Mutating a nanobody against anaerobic ribonucleotide reductase-activating protein

The target is a bacterial anaerobic ribonucleoside-triphosphate reductase-activating protein, or possibly one domain of it. The site is largely helical, with hydrophobic side chains beside charged ones and a short loop along one edge. The binder is a nanobody (VHH), numbered sequentially along its chain. All structures and binding outcomes here come from computation, and none has been measured.

Target sequence: MNGKKESVSIAGVKKHTTVNGPGVRYTVFMQGCEHGCKGCHNPETHDPDGGKTIPVKELIDDILATKYIDGVTLSGGDPLLQADQCRDIAEALKSKGLNIWLYSGFTFDEVIEGKAGEAAREVLNFIDVMVDGRFVESLLSEGHIWRGSSNQRLIDVKKSLDAGKIISFDDEFVL

Starting nanobody: EVQLVESGGGVVQPGGSLRLSCVASRILSDIPSMAWYRQTPGNQRDWLATIYSKGGTFYADSVKGRFTVSRDNAKNTVYLQMNSLRPEDTALYYCRDGSDDYWGQGTLVTVSS

Structure prediction before any mutation:
């Protein structure tokens, strides 16, 4: 594995949640964010030295042992600041058929262009839906499921990579 | 791991064309994405284009419409067709396996009259 890292820093997990993507999710809140968004919903995750460090294998094993989930959501601060770990987690989980959602302050375009690093581009190979974009308090979206602000997008990652252009995920069918 | 060998660079006049090749050491259809970059002395490598295993392509604005990335899985080769070349396209060109942090040695393109 490229740039292999055996440990990941997380703020925590929430098992069997319904507010972090479709269905019942195992949600991982990864530690560290450099975006500094005003009014951020998870400010406690911004300090890269906060949270706790656990083996990547331990997190994967805990997810795979968790019954009655429809998928996994990678969130928190910004998972792509730990892109090597994020890729390894996502690859392992996708190989077991799990649905994977990713929240990131980087846009899909920024990731494709390598602005979040090369490992982050690889993460896209294993993600079903990306919710991209920095939270913007003046664009707060209270009526949208899965978005904090209206500038953020739900992106069908596989369709987008296959087509060579951004294709939106149709969230009308998730309810 | 992947070893990558770029070729096809050379000297060309402004407005000319070149086709670069990148030969991969493993089966190209198993590599999720391949990308082209270029670098001038003293600068970071600039991303140019990415091609995904199912054929999707993305381009930097600076080359969109002039450069075309393509792949030939039977030859384990990715190509960069460069048209309407300009002096600012002079650089060392690299390909990269998007699933690994591995770079080729690069091939030099000089656009000069």
């Amino acid at each position: 594995m490229n740039g292999k890292k055996e440990s990941v820093s997380i703020a925590g997990v929430k098992k069997h949640t319904t507010v972090n993507g479709p269905g019942v999710r195992y949600t991982v809140f990864m530690q560290g964010c450099e975006h500094g968004c005003k009014g951020c919903h998870n400010p406690e995750t911004h300090d890269p030295d906060g949270g706790k460090t656990i083996p990547v294998k331990e997190l994967i094993d805990d997810i795979l042992a968790t019954k009655y989930i429809d998928g996994v959501t990678l969130s928190g601060g910004d998972p792509l600041l730990q892109a090597d770990q994020c890729r390894d987690i996502a690859e392992a989980l996708k190989s077991k058929g799990l649905n994977i959602w990713l929240y990131s302050g980087f846009t899909f375009d920024e990731v494709i262009e390598g602005k979040a690093g090369e490992a982050a581009r690889e993460v896209l190979n294993f993600i079903d839906v990306m919710v991209d974009g920095r939270f913007v308090e003046s664009l707060l979206s209270e009526g949208h499921i899965w978005r904090g602000s209206s500038n953020q997008r739900l992106i069908d990652v596989k369709k987008s990579l296959d087509a060579g252009k951004i294709i939106s995920f149709d969230d009308e069918f998730v309810l | 791991e992947v070893q990558l060998v770029e070729s096809g660079g050379g000297v060309v006049q402004p407005g000319g064309s070149l086709r670069l090749s990148c030969v991969a050491s493993r089966i190209l259809s198993d590599i999720p994405s391949m990308a082209w970059y270029r670098q001038t002395p003293g600068n970071q490598r600039d991303w140019l284009a990415t091609i995904y295993s199912k054929g999707g392509t993305f381009y930097a604005d600076s080359v969109k419409g002039r450069f075309t990335v393509s792949r030939d899985n039977a030859k384990n080769t990715v190509y960069l067709q460069m048209n309407s070349l300009r002096p600012e396209d002079t650089a060392l060109y690299y390909c990269r396996d998007g699933s690994d942090d591995y770079w080729g040695q690069g091939t030099l393109v000089t656009v000069s009259s």

In the starting model, the nanobody's framework Y37 hydrogen bonds to target E118 and R121, while framework W47 rests on target I112, E113 and R121. CDR2 covers the area around target L161, and R96 in CDR3 forms a salt bridge with target E118.

All mutations are in the nanobody. Each variant is built on and compared with the reference, meaning the best design so far, and its mutations carry forward only if it becomes the new reference.

1. F58Y with G98L gives a large predicted loss. In the reference, F58 of CDR2 nestles among target F108, I112, L161, G164 and K165, while G98 of CDR3 only grazes target E122. The variant cannot be placed reliably on the target. A hydroxyl may be awkward in that mostly nonpolar patch, or leucine may crowd the charged helix, and the pairing leaves both possibilities open.

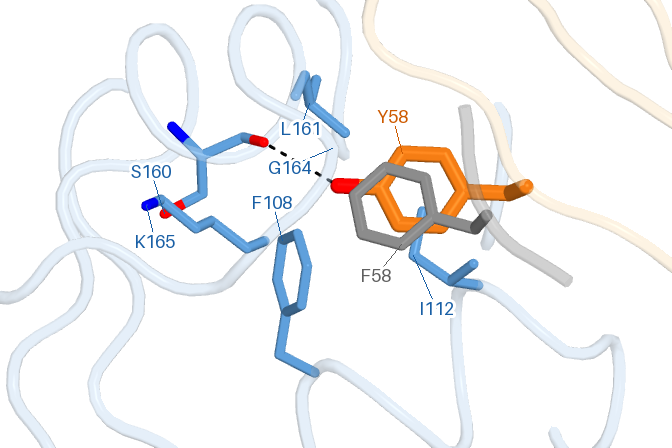
F58Y beside target F108, I112, L161, G164 and K165, with the old side chain gray, the new one orange and target residues blue. Dashes in these pictures mark polar contacts in a single prediction; a bond that most other predictions lack is treated as absent in the text.

2. G56N is expected to be a much weaker binder. G56 in CDR2 makes a backbone-to-backbone hydrogen bond with target D162, and with asparagine there the model settles on no dependable complex. Glycine allows close approach and backbone angles that other residues find costly, so either property could be what this loop needs.

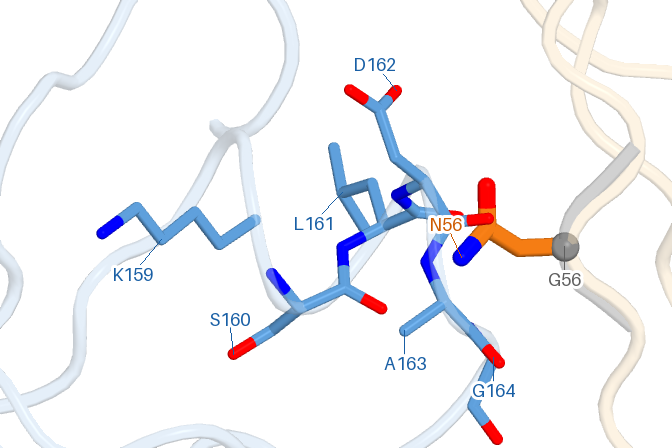
G56N overlaid on the reference pose, near target L161, D162, A163 and G164.

3. D100K outperforms the reference in silico and takes its place. This CDR3 position only brushes target E122, both before and after the mutation, so the contacts don't explain the gain. One plausible reading is that removing a negative charge near a glutamate eases repulsion, which needs no direct contact.

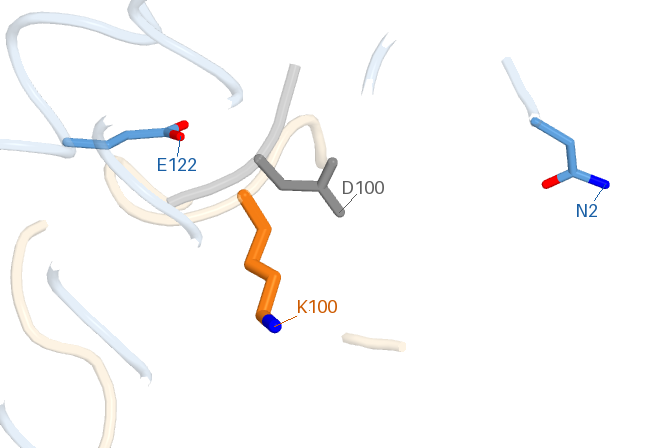
D100K with target N2 and E122.

4. Y52I plus G98V is far less likely to bind, by the model. Y52 in CDR2 lies against target I112 and L161, and G98 sits at the fringe of target E122. No trustworthy pose emerges for the variant. Isoleucine keeps the hydrophobic character but loses the flat ring, while valine adds a branched side chain where there was none. Either could be responsible.

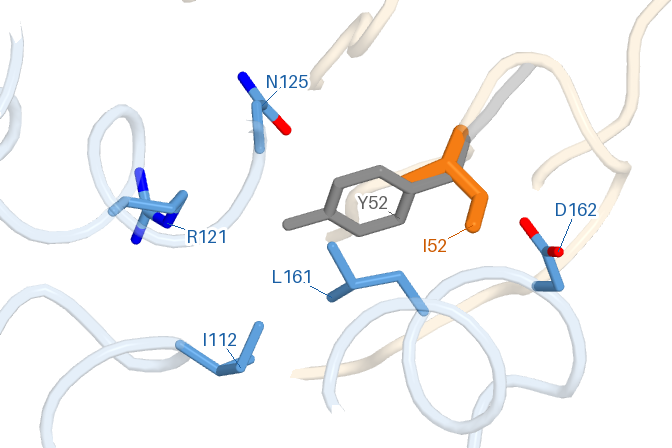
Y52I overlaid on the reference pose, among target I112, R121, N125 and L161.

5. S53P and T57A together bring a predicted gain, and this variant becomes the reference. Both are in CDR2. Position 53 has no persistent target contact as serine or proline, and position 57 just skims target G164 as threonine or alanine. Proline restricts the backbone and might help hold the loop in a useful shape, but the contacts show no cause, and neither mutation can be credited alone.

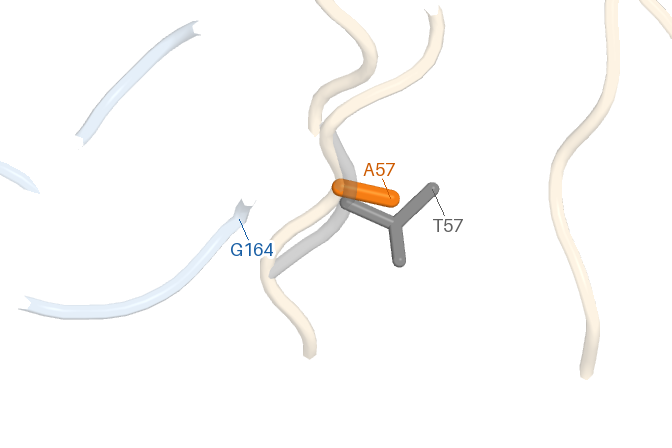
T57A next to target G164.

6. G98R underperforms in silico and is dropped. The glycine has only glancing contact with target E122 and N125. Arginine reaches target E118 and forms a salt bridge, but it also presses against the positively charged target R121. Elsewhere, nanobody D61 ends up near target E113, another like-charge pairing. These repulsions, or simply the added bulk, seem to outweigh the salt bridge. On a surface of mixed charge, check everything a long side chain will pass.

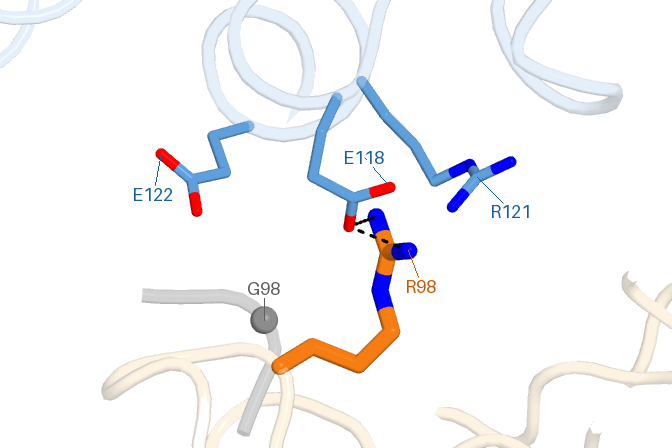
G98R with target E118, R121 and E122.

7. Combining G98F and S99E produces a large predicted loss. Both original CDR3 residues sit lightly against target E122, with G98 also near target N125, and the variant's placement is too uncertain to read new contacts from. Phenylalanine brings bulk to a polar surface, and glutamate brings negative charge toward another glutamate, so both are plausible culprits.

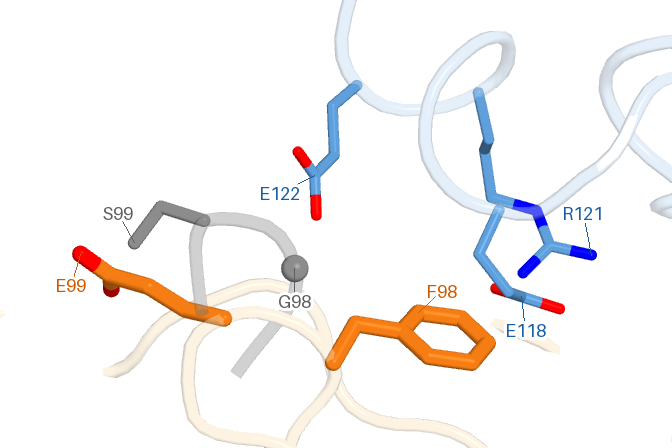
G98F and S99E beside target E118, R121 and E122.

8. With P32G and Y52W, the nanobody is expected to be a far weaker binder. In the reference, P32 of CDR1 leans on target N125 and Y52 on target L161. The model finds no convincing arrangement for the variant. Glycine removes proline's contact surface and rigidity, and tryptophan may be too large for the space at 52, but their effects can't be separated.

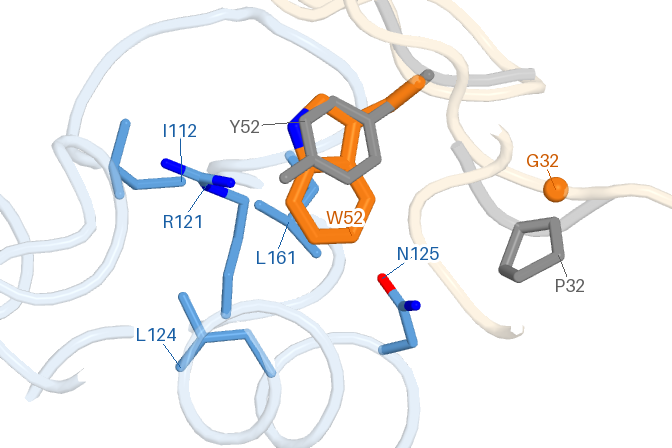
P32G and Y52W overlaid on the reference pose, with target I112, R121, N125 and L161.

9. Y52L on its own underperforms badly in silico. The tyrosine's contact with target L161 gives way to a complex the model cannot pin down. Because this is a single mutation, it shows that being hydrophobic is not enough at 52. The shape or reach of the ring probably matters.

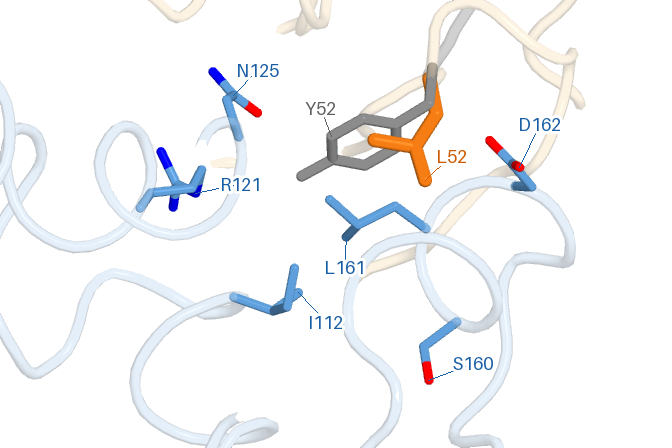
Y52L overlaid on the reference pose, near target I112, R121, N125 and L161.

10. S33Y paired with G56E is much less likely to bind, by the model. S33 in CDR1 makes only slight contact with target N125, and G56 has its backbone hydrogen bond to target D162. No reliable pose remains. Replacing G56 was already costly in variant 2, and glutamate would add negative charge beside an aspartate, so this says little about tyrosine at 33.

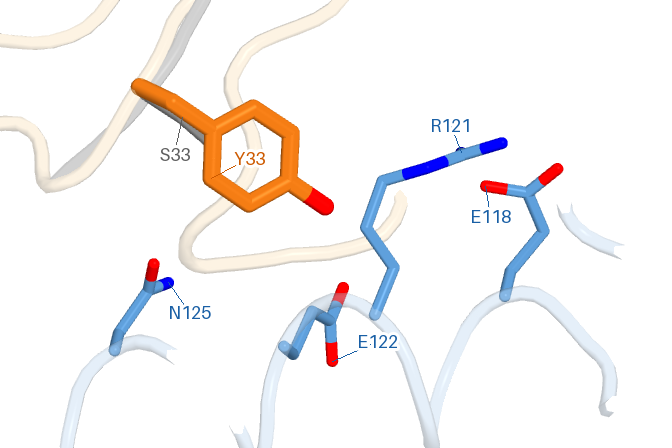
S33Y overlaid on the reference pose, facing target E118, R121, E122 and N125.

11. For K54N with F58V, the result is a steep predicted loss. K54 in CDR2 touches target D162 but also sits near the like-charged target K158, while F58 fills the patch around target F108, I112 and L161. The variant has no well-defined position on the target. Asparagine should relieve the repulsion, but it gives up a charge complementary to D162, and valine covers much less surface than phenylalanine. Any benefit at 54 could be hidden.

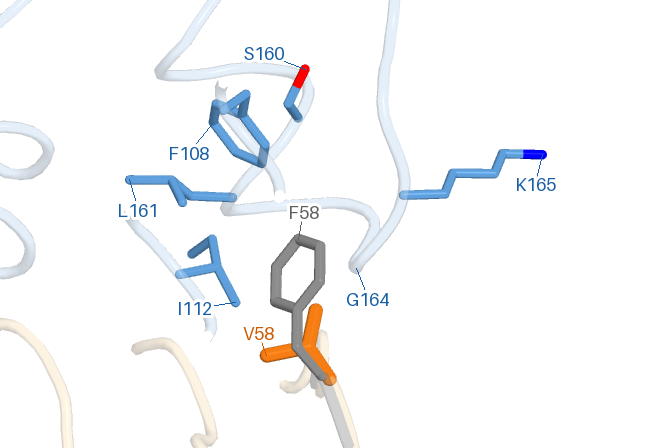
F58V overlaid on the reference pose, among target F108, I112, L161, G164 and K165.

12. G56I with F58A is expected to be a much weaker binder. The pair alters both the glycine bonded to target D162 and the ring set against target F108, I112 and L161, and the modelled complex becomes unreliable. Isoleucine probably strains or crowds the loop, while alanine would leave the hydrophobic patch largely uncovered. The change at 56 might be enough by itself.

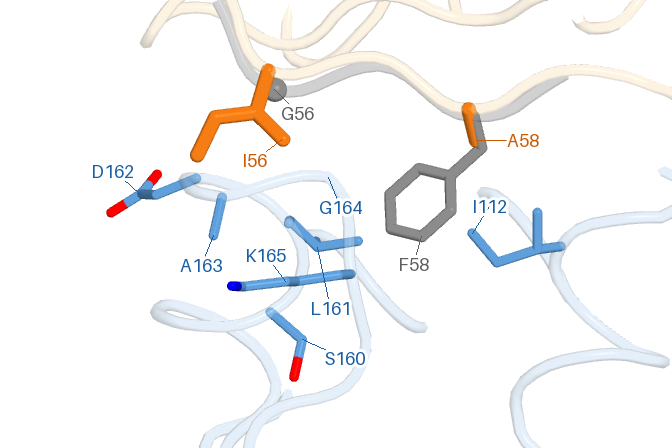
G56I and F58A overlaid on the reference pose, with target I112, L161, D162, G164 and K165.

13. A57K and G98L together fall far short of the reference in silico. A57 is at the edge of target G164, and G98 at the edge of target E122 and N125. The model cannot dock the variant with any certainty. Lysine may be unwelcome near target K165, but every variant so far with a side chain at 98 has also lost ground. A residue with little contact may still need to be small.

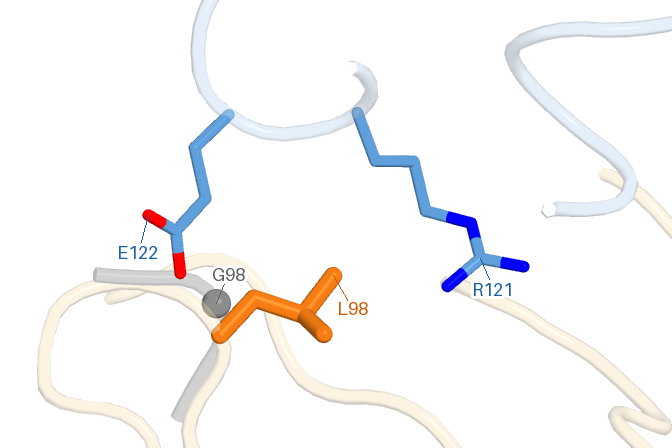
G98L next to target R121 and E122.

14. Y52F with S99E makes the nanobody far less likely to bind, by the model. The reference has Y52 against target L161 and S99 just reaching target E122, whereas the variant has no credible pose. Phenylalanine removes only a hydroxyl, while glutamate adds a charge near an acidic residue. S99E was also in variant 7, but neither case isolates it.

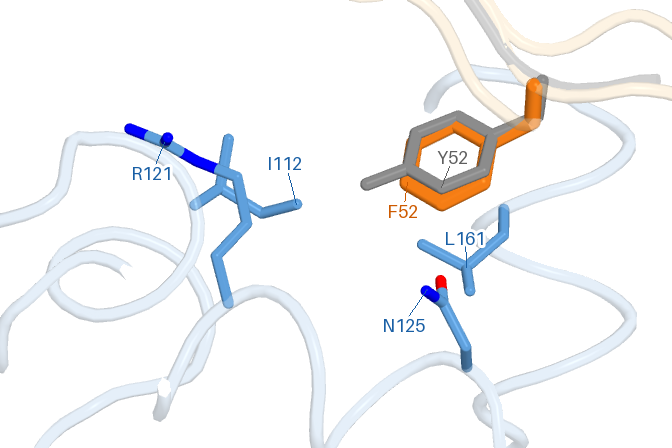
Y52F overlaid on the reference pose, with target I112, R121, N125 and L161.

15. Y52F with K100N delivers a predicted gain and becomes the reference. Where tyrosine touched target L161, phenylalanine now also meets target I112 and R121. Position 100 goes from brushing target E122 to having no lasting contact. Nanobody S33 gains hydrogen bonds to target E122, including a backbone one, and nanobody P53 settles against target N125. Losing the hydroxyl may let the ring seat more snugly, though the credit belongs to the pair. The result points to S99E as the likelier problem in variant 14. It also suggests that variant 3 gained by losing aspartate, since the lysine proves replaceable.

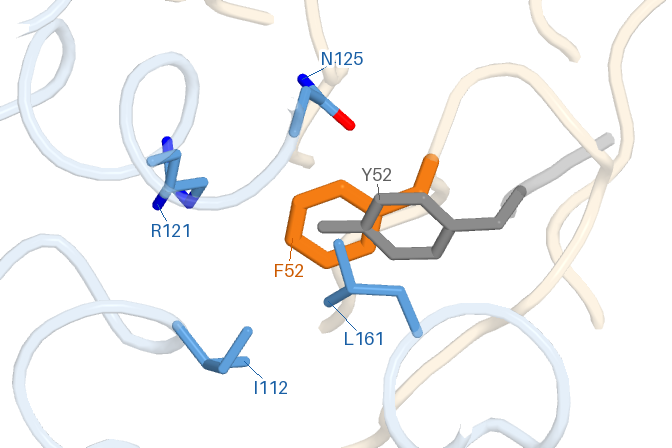
Y52F among target I112, R121, N125 and L161.

16. D30S plus S99Q performs about the same in silico, so the reference stays. Neither position 30 in CDR1 nor 99 in CDR3 holds a consistent target contact before or after. Nanobody S33 loses its packing against target R121 at no evident cost. Glutamine is about the size of glutamate, so its tolerance hints that charge is the trouble with S99E, although the surrounding sequence now differs.

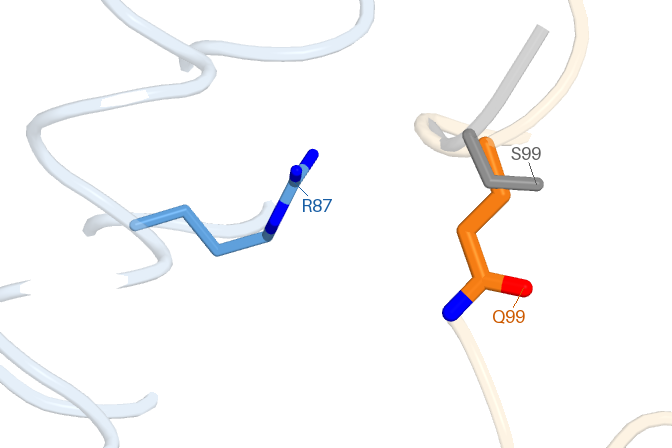
S99Q with target R87.

17. G56T is a large predicted loss. In the current reference, G56 only skims target L161, D162 and G164. With threonine the pose shifts, and residue 56 lands on target K52, outside the original site. Nanobody S33 leaves target R121, and nanobody K54 moves away from target K158. Glycine thus matters even without a steady hydrogen bond to D162, which suggests that its small size or backbone freedom is the real requirement.

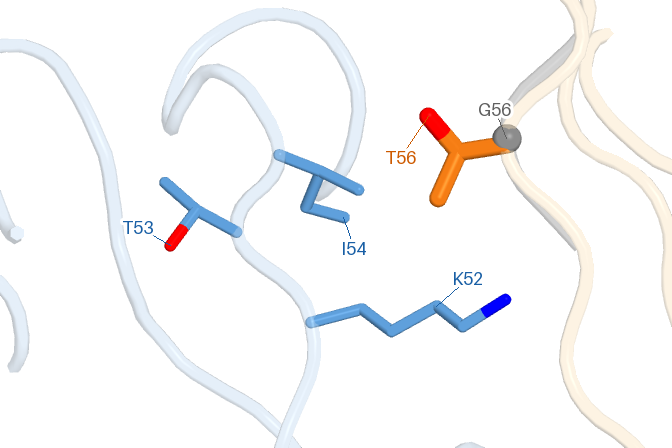
G56T near target K52, T53 and I54, with the reference nanobody overlaid on the variant's pose.

18. F52V together with R96L is expected to be a far weaker binder. Valine keeps the contact with target L161 but no longer reaches target I112 or R121. Leucine at 96 in CDR3 still lies against target E118, though it cannot complement that charge as arginine can. Nanobody S33 also loses a hydrogen bond to target E122. The shrunken contact at 52 fits the earlier losses with aliphatic residues there, but R96L may contribute.

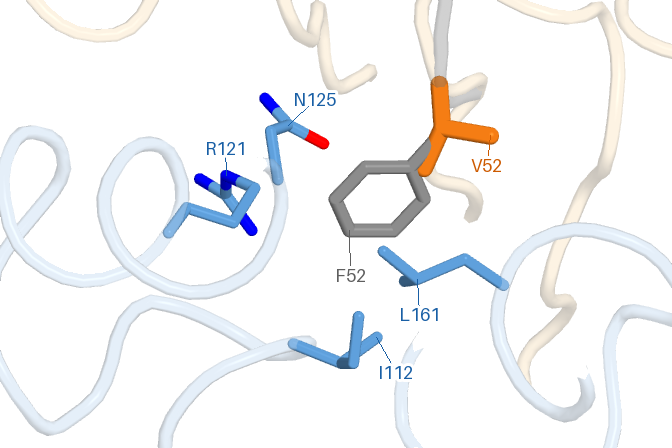
F52V with target I112, R121, N125 and L161.

The best design overall is variant 15, which differs from the start by Y52F, S53P, T57A and D100N. It is expected to be a much stronger binder than the starting nanobody, and its interface is modelled with confidence.

Final nanobody: EVQLVESGGGVVQPGGSLRLSCVASRILSDIPSMAWYRQTPGNQRDWLATIFPKGGAFYADSVKGRFTVSRDNAKNTVYLQMNSLRPEDTALYYCRDGSNDYWGQGTLVTVSS

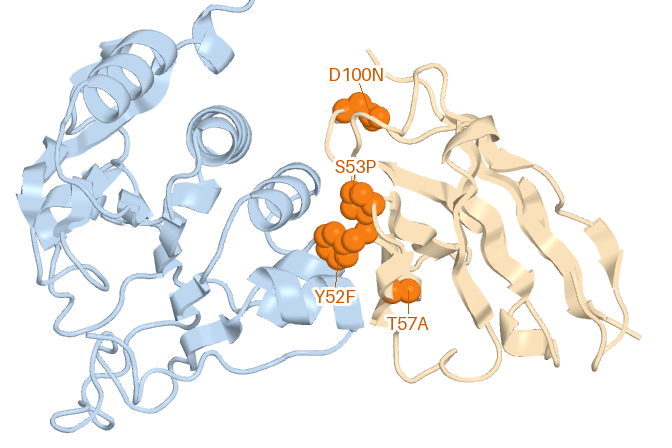
The whole final complex, with the target pale blue, the nanobody pale orange and side chains that differ from the start as orange spheres.

For this target, the predictions favor aromatic rings over the hydrophobic patch. Nanobody F52 spans target I112, R121 and L161, and nanobody F58 covers target F108, I112, L161, G164 and K165. Phenylalanine or tyrosine suits 52, whereas leucine does not. Every variant that changes F58 loses heavily, though always with a second mutation present. Between these rings, the clearest preference is for glycine at 56.

Along the charged helix, the favored design uses mostly uncharged hydrogen-bonding groups: nanobody S33 to target E122, Y37 to target E118 and R121, and T50 to target R121 and the I112 backbone. Nanobody W47 covers target I112 and E113, R96 lies against target E118, and P32 and P53 rest on target E122 and N125, respectively. These roles come from the modelled contacts, since none of these residues is mutated alone.

The predictions argue against replacing G56, putting aliphatic residues at 52 or adding bulk at 98, even when it brings a salt bridge. They also favor keeping acidic residues out of nanobody positions 99 and 100, near target E122, where neutral polar side chains are tolerated.